# Designing a minibinder for a Roseibium CPCC domain

The target was a cysteine-rich CPCC domain-containing protein from Roseibium.

Target sequence: MNSETPQAIACPCCGNLTLGTDGMAADWDICLVCFWENDPDQRKDETLAEGANDVNLKTARENYKAFGACDENVKEHVRDPLPEEVPQPEAQH

Starting binder sequence: QPHYYAGESSAQKVARRVMVVEALQQGRITAQDAREVRREFHDKLKAGEDVSFRDMLMRLIARKAQ

Modelled complex:
């Protein structure tokens, strides 16, 4: 069996590899790129607005595309992904 | 139905995340520490306890500084 260094998990909001970077479960990790908190209830139900974040996951994804953060309240806390956080580029289409 | 996150304002949710990120970036806690204190806070909120995340985090940081 492969025993390799664990890889980061993609943030469900922005898709960057920012969660579980120490190889442990990613529940409650905070994505440093879009500032989404990985609430397992909001992850499992993307329309759930009541949780650790002020918006549901579906809205958070739209917000990230629009202004680079999971919601307006955290725009000043976000950053660009590091090169190692960007998912491997695949076919562009 | 009651939502235990009703005990946190938007400002409190942001402040909690900022405090954790700052402590991680300063090397004062590990990612595992952050998950453990966050899970403990979540469990206490669900149990109806009157808890402060700031207090819980500061106590953890103080223990690690030894």
């Amino acid at each position: 069996m492969n025993s390799e260094t664990p890889q980061a998990i993609a943030c469900p909001c922005c898709g960057n590899l920012t969660l579980g970077t120490d190889g442990m479960a990613a529940d409650w990790d905070i994505c440093l790129v879009c500032f989404w908190e990985n609430d397992p209830d909001q992850r499992k139900d993307e329309t759930l607005a009541e949780g650790a974040n002020d918006v549901n996951l579906k809205t958070a994804r739209e917000n990230y595309k629009a202004f680079g953060a999971c919601d307006e309240n955290v725009k000043e806390h976000v950053r660009d992904p590091l090169p190692e956080e960007v998912p491997q580029p695949e076919a562009q289409h | 139905q009651p939502h235990y996150y009703a005990g946190e304002s938007s400002a409190q949710k942001v402040a909690r995340r900022v405090m954790v990120v700052e402590a991680l970036q300063q090397g004062r806690i590990t990612a595992q520490d952050a998950r453990e204190v966050r899970r403990e806070f979540h469990d206490k909120l669900k149990a109806g306890e009157d808890v402060s995340f700031r207090d819980m985090l500061m106590r953890l940081i103080a223990r690690k500084a030894q």

All structures and effects on binding described here were computed from models of the interface, not measured.

## Variant 1

Y4→F with R17→A was expected to leave binding about the same, so the starting design remained the current lead. In the binder's first helix, R17 had rested against target I30, F35 and E37 and hydrogen-bonded to N53 and the F35 backbone. Alanine kept only the packing on F35. In the binder's N-terminal loop, F4 gained a backbone hydrogen bond to target E50. The contacts did not explain why losing so much of R17's network cost so little.

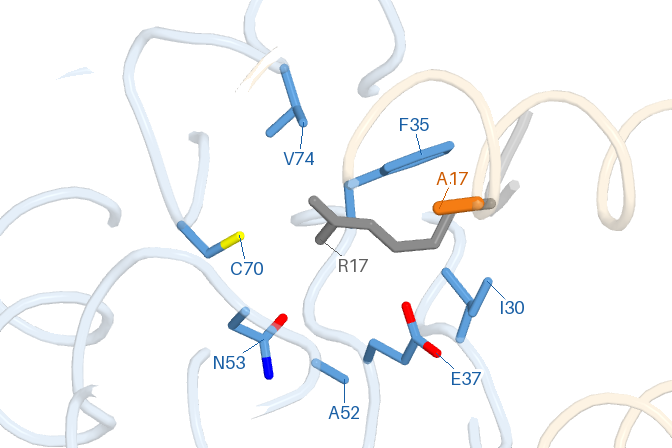
R17→A near target I30, F35, E37 and N53, with the old side chain gray, the new one orange and target residues blue. In every panel, a dashed line is a polar contact in that particular model; the discussion ignores those that don't recur across predictions.

## Variant 2

Together, Y4→R, Y5→I, R17→L and V18→I were expected to hurt binding. Leucine at binder position 17 lay against target I30 and E37, but its hydrocarbon side chain could not replace arginine's hydrogen bonds. The binder's Y5 had covered target G51 and A52, whereas isoleucine only grazed G51. R4 found no stable partner, and I18 met target F35 and H77 as valine had. The losses at positions 5 and 17 were plausible causes.

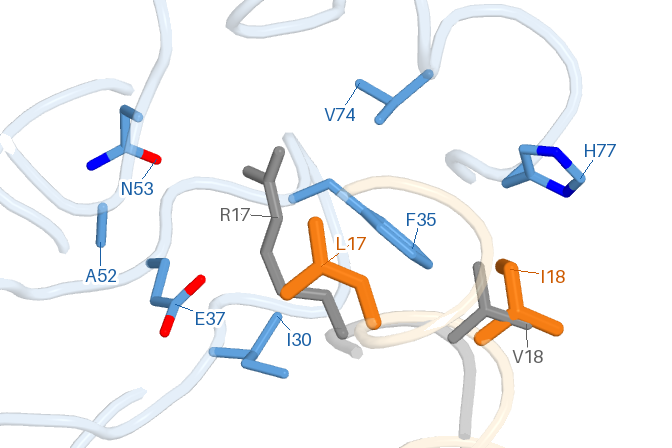
R17→L and V18→I near target I30, F35, E37 and H77.

## Variant 3

S10→E, R17→I, R35→H and R38→N were expected to hurt as a set. The binder's S10 had hydrogen-bonded to target D54. Glutamate bonded to N73 but brought negative charge close to D54 and D71. I17 kept packing without hydrogen bonds. In the binder's second helix, H35 and N38 made hydrogen bonds but gave up the arginines' salt bridges to target D22, D29 and E37. Adding an acid while removing three arginines probably suited this acidic surface poorly.

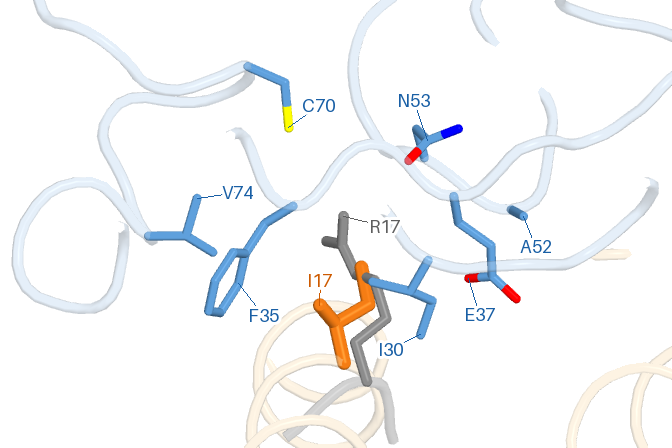
R17→I near target I30, F35, E37 and N53.

## Variant 4

A31→P, R38→L, M58→E and K64→R were expected to help greatly, and this variant became the current lead. In the binder's second helix, L38 traded arginine's salt bridge with target E37 for nonpolar packing against W28 and I30. P31 settled against target D22, which alanine had scarcely reached. Binder K13 and R16 also gained hydrogen bonds to the target backbone at N53 and A52, respectively. Positions 58 and 64, in the third helix, stayed clear of the target. A better hydrophobic fit was a reasonable interpretation, though no single mutation could be credited.

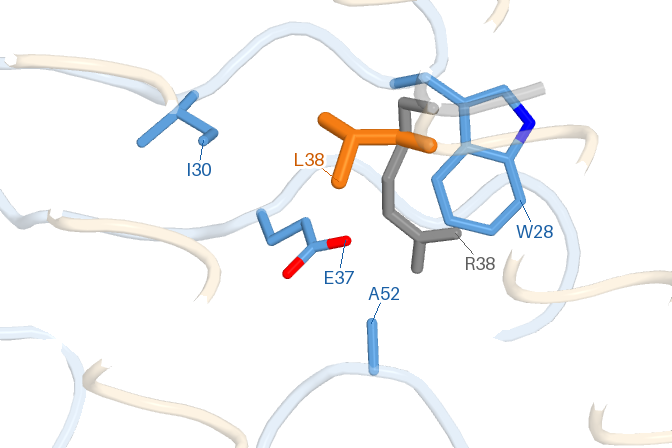
R38→L near target W28, I30 and E37.

## Variant 5

The pair P31→V and R35→V was expected to hurt relative to the new lead. Binder R35 had formed salt bridges with target D22 and D29, hydrogen-bonded to the A25 backbone and lain along W28. Valine, short and uncharged, only packed against A25 and D29. V31 also lost proline's contact with target D22, so the pair probably loosened the hold on this acidic patch.

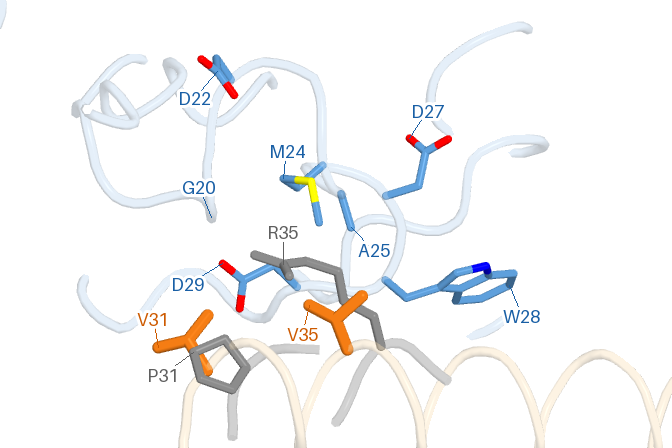
R35→V and P31→V near target D22, A25, W28 and D29.

## Variant 6

Little change was expected from R16→M with L38→Y, and the lead stood. Methionine in the binder's first helix lost arginine's salt bridge to target E37 and its hydrogen bond to the A52 backbone. Binder Y38 preserved the packing on target W28 and I30 and extended it to E37. Position 38 apparently had room for a ring, although a gain there could have masked a loss at 16.

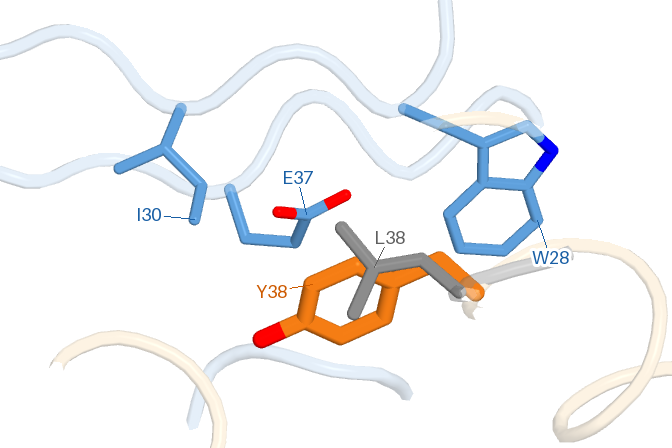
L38→Y near target W28, I30 and E37.

## Variant 7

K13→R, V14→M, R17→Y and V21→I, all in the binder's first helix, were expected to hurt badly. R13 paired with target D54 but lost lysine's hydrogen bonds to the G51 and N53 backbone. Y17 kept its packing and bonded to target E37, yet gave up the links to N53 and the F35 backbone, plus a salt bridge to D71 seen in the lead. M14 shifted toward target F35 and H77, and I21 lost touch with I30. Binder S10 and R16 lost their polar contacts too, suggesting that the bulkier residues disturbed a whole network.

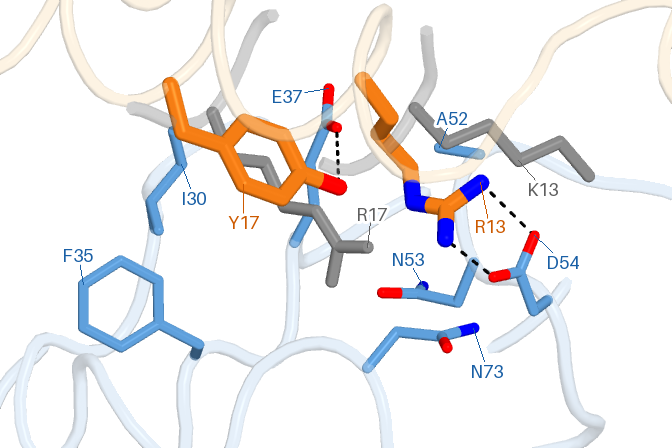
R17→Y and K13→R near target F35, E37, N53 and D54.

## Variant 8

The combination Y5→W, R17→L, P31→K and L38→A was expected to hurt. Binder W5 lost tyrosine's seat on target E50 and G51, and L17 retained packing without arginine's polar bonds. The short A38 touched target W28 but no longer reached I30. K31 stayed against target D22 and added a hydrogen bond to T21, which apparently could not offset the losses.

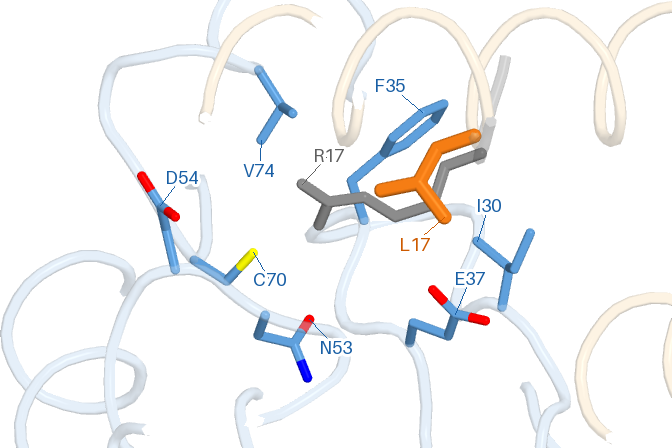
R17→L near target I30, F35, E37 and N53.

## Variant 9

P2→K, Y5→T, V21→W and R39→L were also expected to hurt. Binder V21 had fitted against the hydrophobic target residues I30, L32 and F35. Tryptophan lost I30, perhaps because its ring was too large to sit the same way. In the binder's loop, T5 lost target E50 and G51, and K2 lost proline's faint contact with E50. L39 still lay against target W28, leaving positions 5 and 21 as the likelier causes.

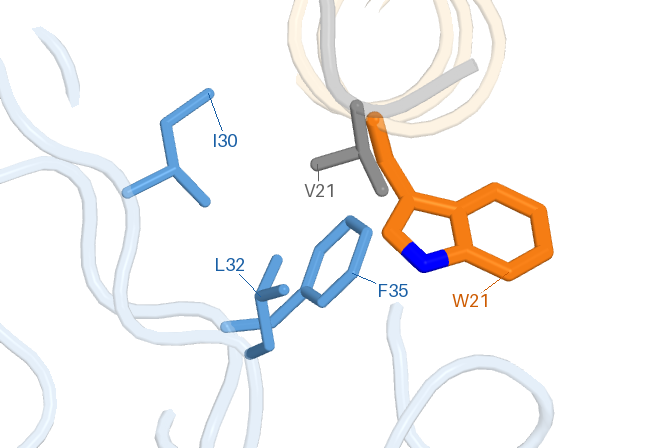
V21→W near target I30, L32 and F35.

## Variant 10

Binding was expected to suffer from K13→N, R17→Q, L38→K and H42→N. Binder N13 and Q17 hydrogen-bonded to target D54 and E37, respectively, but these shorter, neutral side chains lost the bonds to the target backbone. K38 exchanged packing on target W28 and I30 for a salt bridge to E37 and a bond to the W28 backbone. N42 lost histidine's contacts with target W28, A52 and E37. The new polar bonds seemed a poor substitute for what was removed.

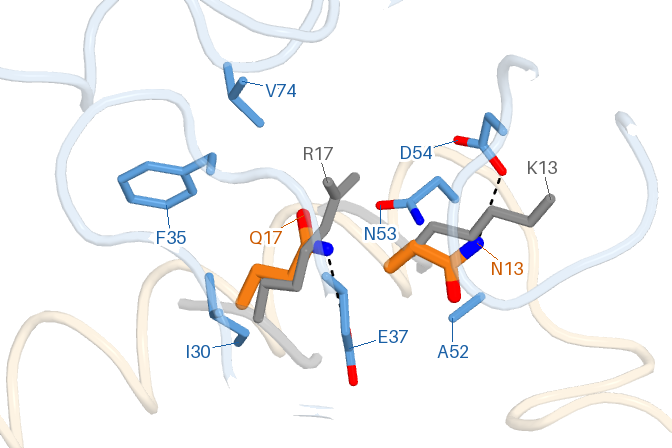
R17→Q and K13→N near target F35, E37, N53 and D54.

## Variant 11

Y4→R, V14→I, P31→K and R35→N were expected to hurt when combined. Binder N35 hydrogen-bonded to target D29 and the D27 backbone but could form no salt bridges. K31 left target D22 for the T18 backbone. R4 only brushed target E50, while I14 kept valine's contacts with N73 and V74. As in variant 5, weaker engagement of target D22 and D29 was a plausible cause.

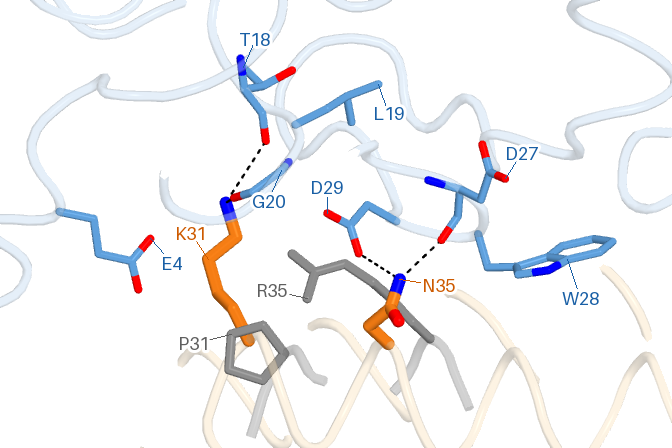
R35→N and P31→K near target T18, D27, W28 and D29.

## Variant 12

Y4→W and R39→L were expected to neither help nor hurt appreciably, so neither was kept. Binder W4 lost contact with target E50, while L39 packed against W28 as arginine had. Position 39 apparently needed no charge, which also made R39→L an unlikely cause of the decline in variant 9.

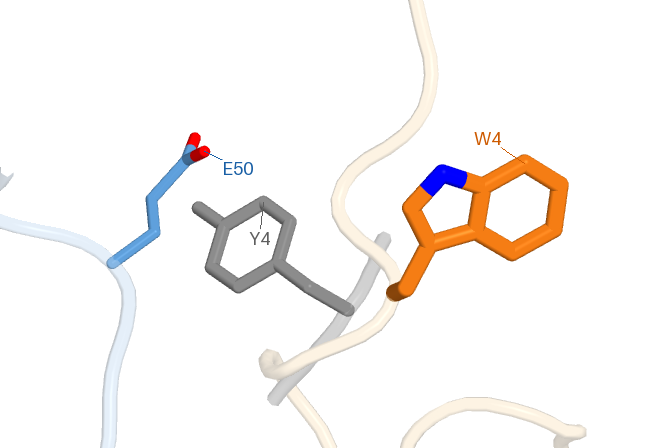
Y4→W near target E50.

## Variant 13

With S10→F and R16→A, binding was expected to stay about level, and the lead was retained. Binder F10 replaced serine's hydrogen bond to target D54 with packing. A16 lost arginine's links to target E37 and A52, but binder R17 switched its salt bridge from D71 to E37. That may have compensated, and together with variant 6 the result suggested that R16 was dispensable.

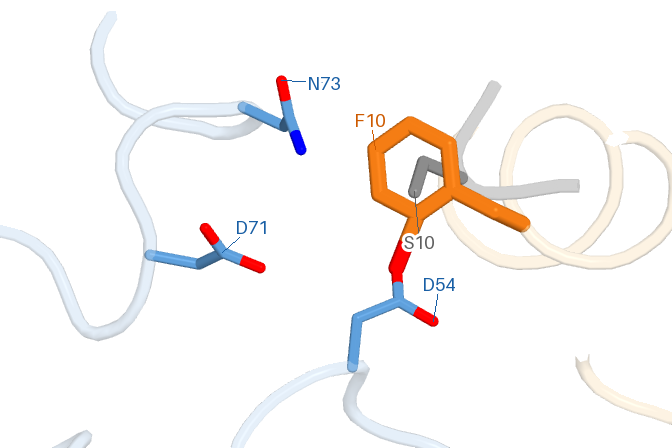
S10→F near target D54, D71 and N73.

## Variant 14

Y4→A plus S10→A was expected to make little difference, and the lead stayed in place. Binder A4 no longer reached target E50, and A10, lacking a hydroxyl, could not hydrogen-bond to D54. Since both side chains could be trimmed together, neither seemed central to the interface.

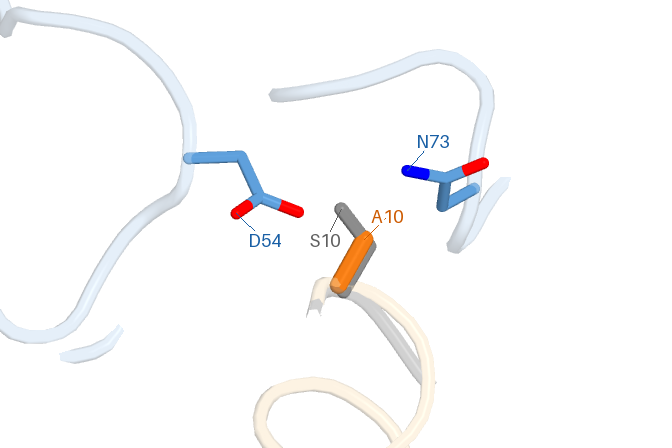
S10→A near target D54 and N73.

## Variant 15

Q1→N and E8→Q were expected to help, making this variant the current lead. Both sat in the binder's N-terminal loop, and neither position had a stable target contact before or after. Elsewhere, binder L38 gained packing on target E37, while K13 and R16 lost contacts with A52. These shifts did not explain the gain. Removing a negative charge may have eased long-range repulsion from the acidic target, but E8→Q was not tested alone.

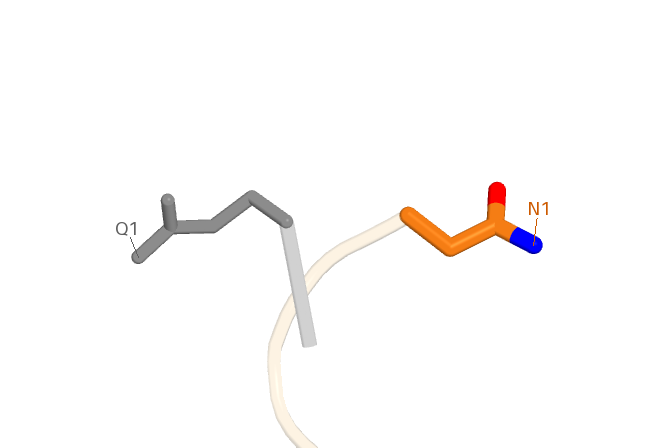
Q1→N, with the old binder laid onto the new pose and no target residue close enough to draw.

## Variant 16

No clear change was expected from Y4→F and V14→I, which were not carried forward. Binder F4 kept the backbone hydrogen bond to target E50, an interaction that needs no tyrosine hydroxyl. I14 rested on target N73 and V74 as valine had, so the extra carbon seemed to fit. Binder R16 and R17 lost their salt bridges to target E37 and D71 without evident cost.

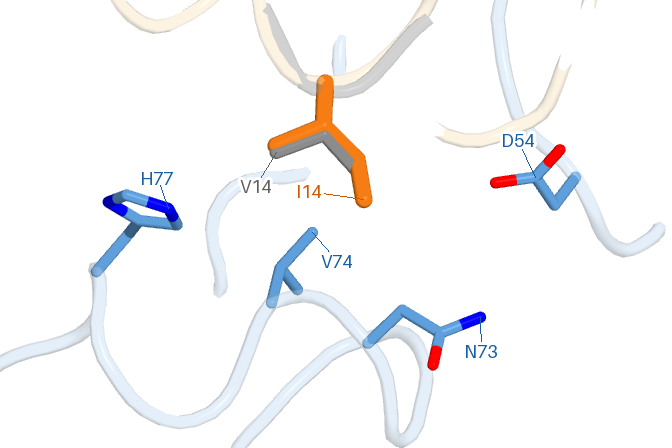
V14→I near target N73, V74 and H77.

## Variant 17

V21→I with P31→R was expected to bind much like the current lead, which was retained. Binder I21 preserved the packing on target I30, L32 and F35, so this mutation alone was unlikely to explain variant 7. R31 stayed against target D22 and added a hydrogen bond to T21 and a salt bridge to D29. The extra bonds brought no predicted advantage, but proline was evidently replaceable.

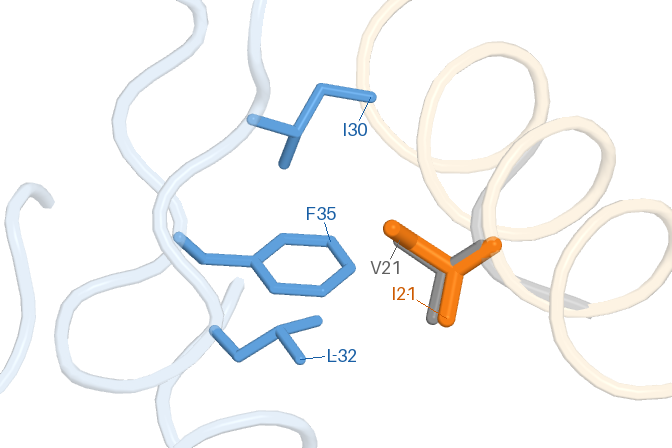
V21→I near target I30, L32 and F35.

## Variant 18

R17→F and R35→N were expected to hurt severely. Binder F17 still covered target I30, F35 and E37, but its ring could make neither arginine's hydrogen bonds nor its salt bridge to D71. Binder N35 hydrogen-bonded to target A25, D27 and D29 while losing the salt bridges to D22 and D29. Removing a charged anchor from each contacting helix probably caused the drop, though their shares could not be separated.

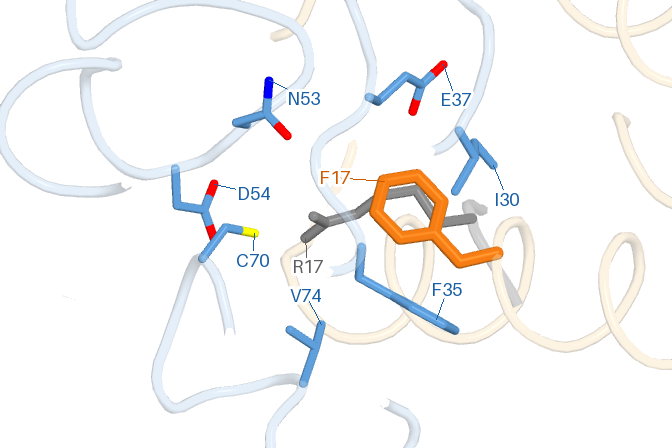
R17→F near target I30, F35, E37 and N53.

## What the predictions favor

Variant 15 was the best design overall, with a confidently modelled interface and far better predicted binding than the start. It carried Q1→N, E8→Q, A31→P, R38→L, M58→E and K64→R.

Final binder sequence: NPHYYAGQSSAQKVARRVMVVEALQQGRITPQDAREVLREFHDKLKAGEDVSFRDMLERLIARRAQ

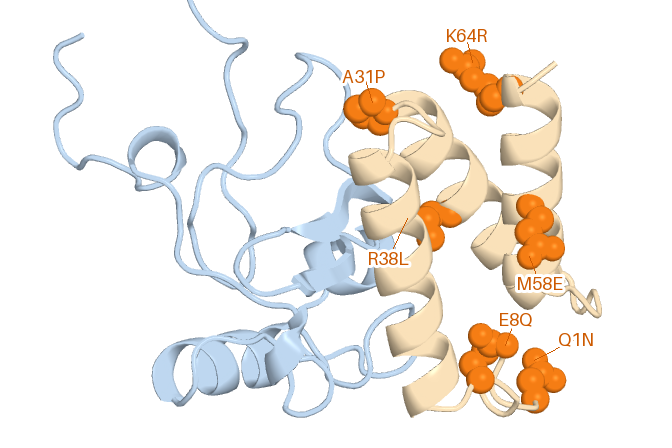
The whole final complex, with the target pale blue, the binder pale orange and side chains that differ from the start as orange spheres.

The predictions favored nonpolar packing combined with long, positively charged side chains. Binder V14, V18, V20 and V21 covered the target surface around I30, L32, F35, V74 and H77, and isoleucine was tolerated at 14 and 21. At binder position 38, leucine or tyrosine suited target W28 and I30, with H42 also lying against W28.

Binder R35 anchored target D22 and D29, while K13 and Y5 held the target's loop from E50 to N53. Every variant replacing one of these fared worse, although always alongside other mutations. Binder R17 combined packing with hydrogen bonds near target F35 and N53. Every variant with a medium or large replacement there declined, but the one with alanine did not, so arginine was favored without being indispensable.

Binder positions 4, 10, 16, 31 and 39 allowed more freedom. The predictions argued, with the caution due to combined mutations, against aromatic rings at 17, tryptophan at 21, small or polar side chains at 38, and added negative charge near target D54 and D71.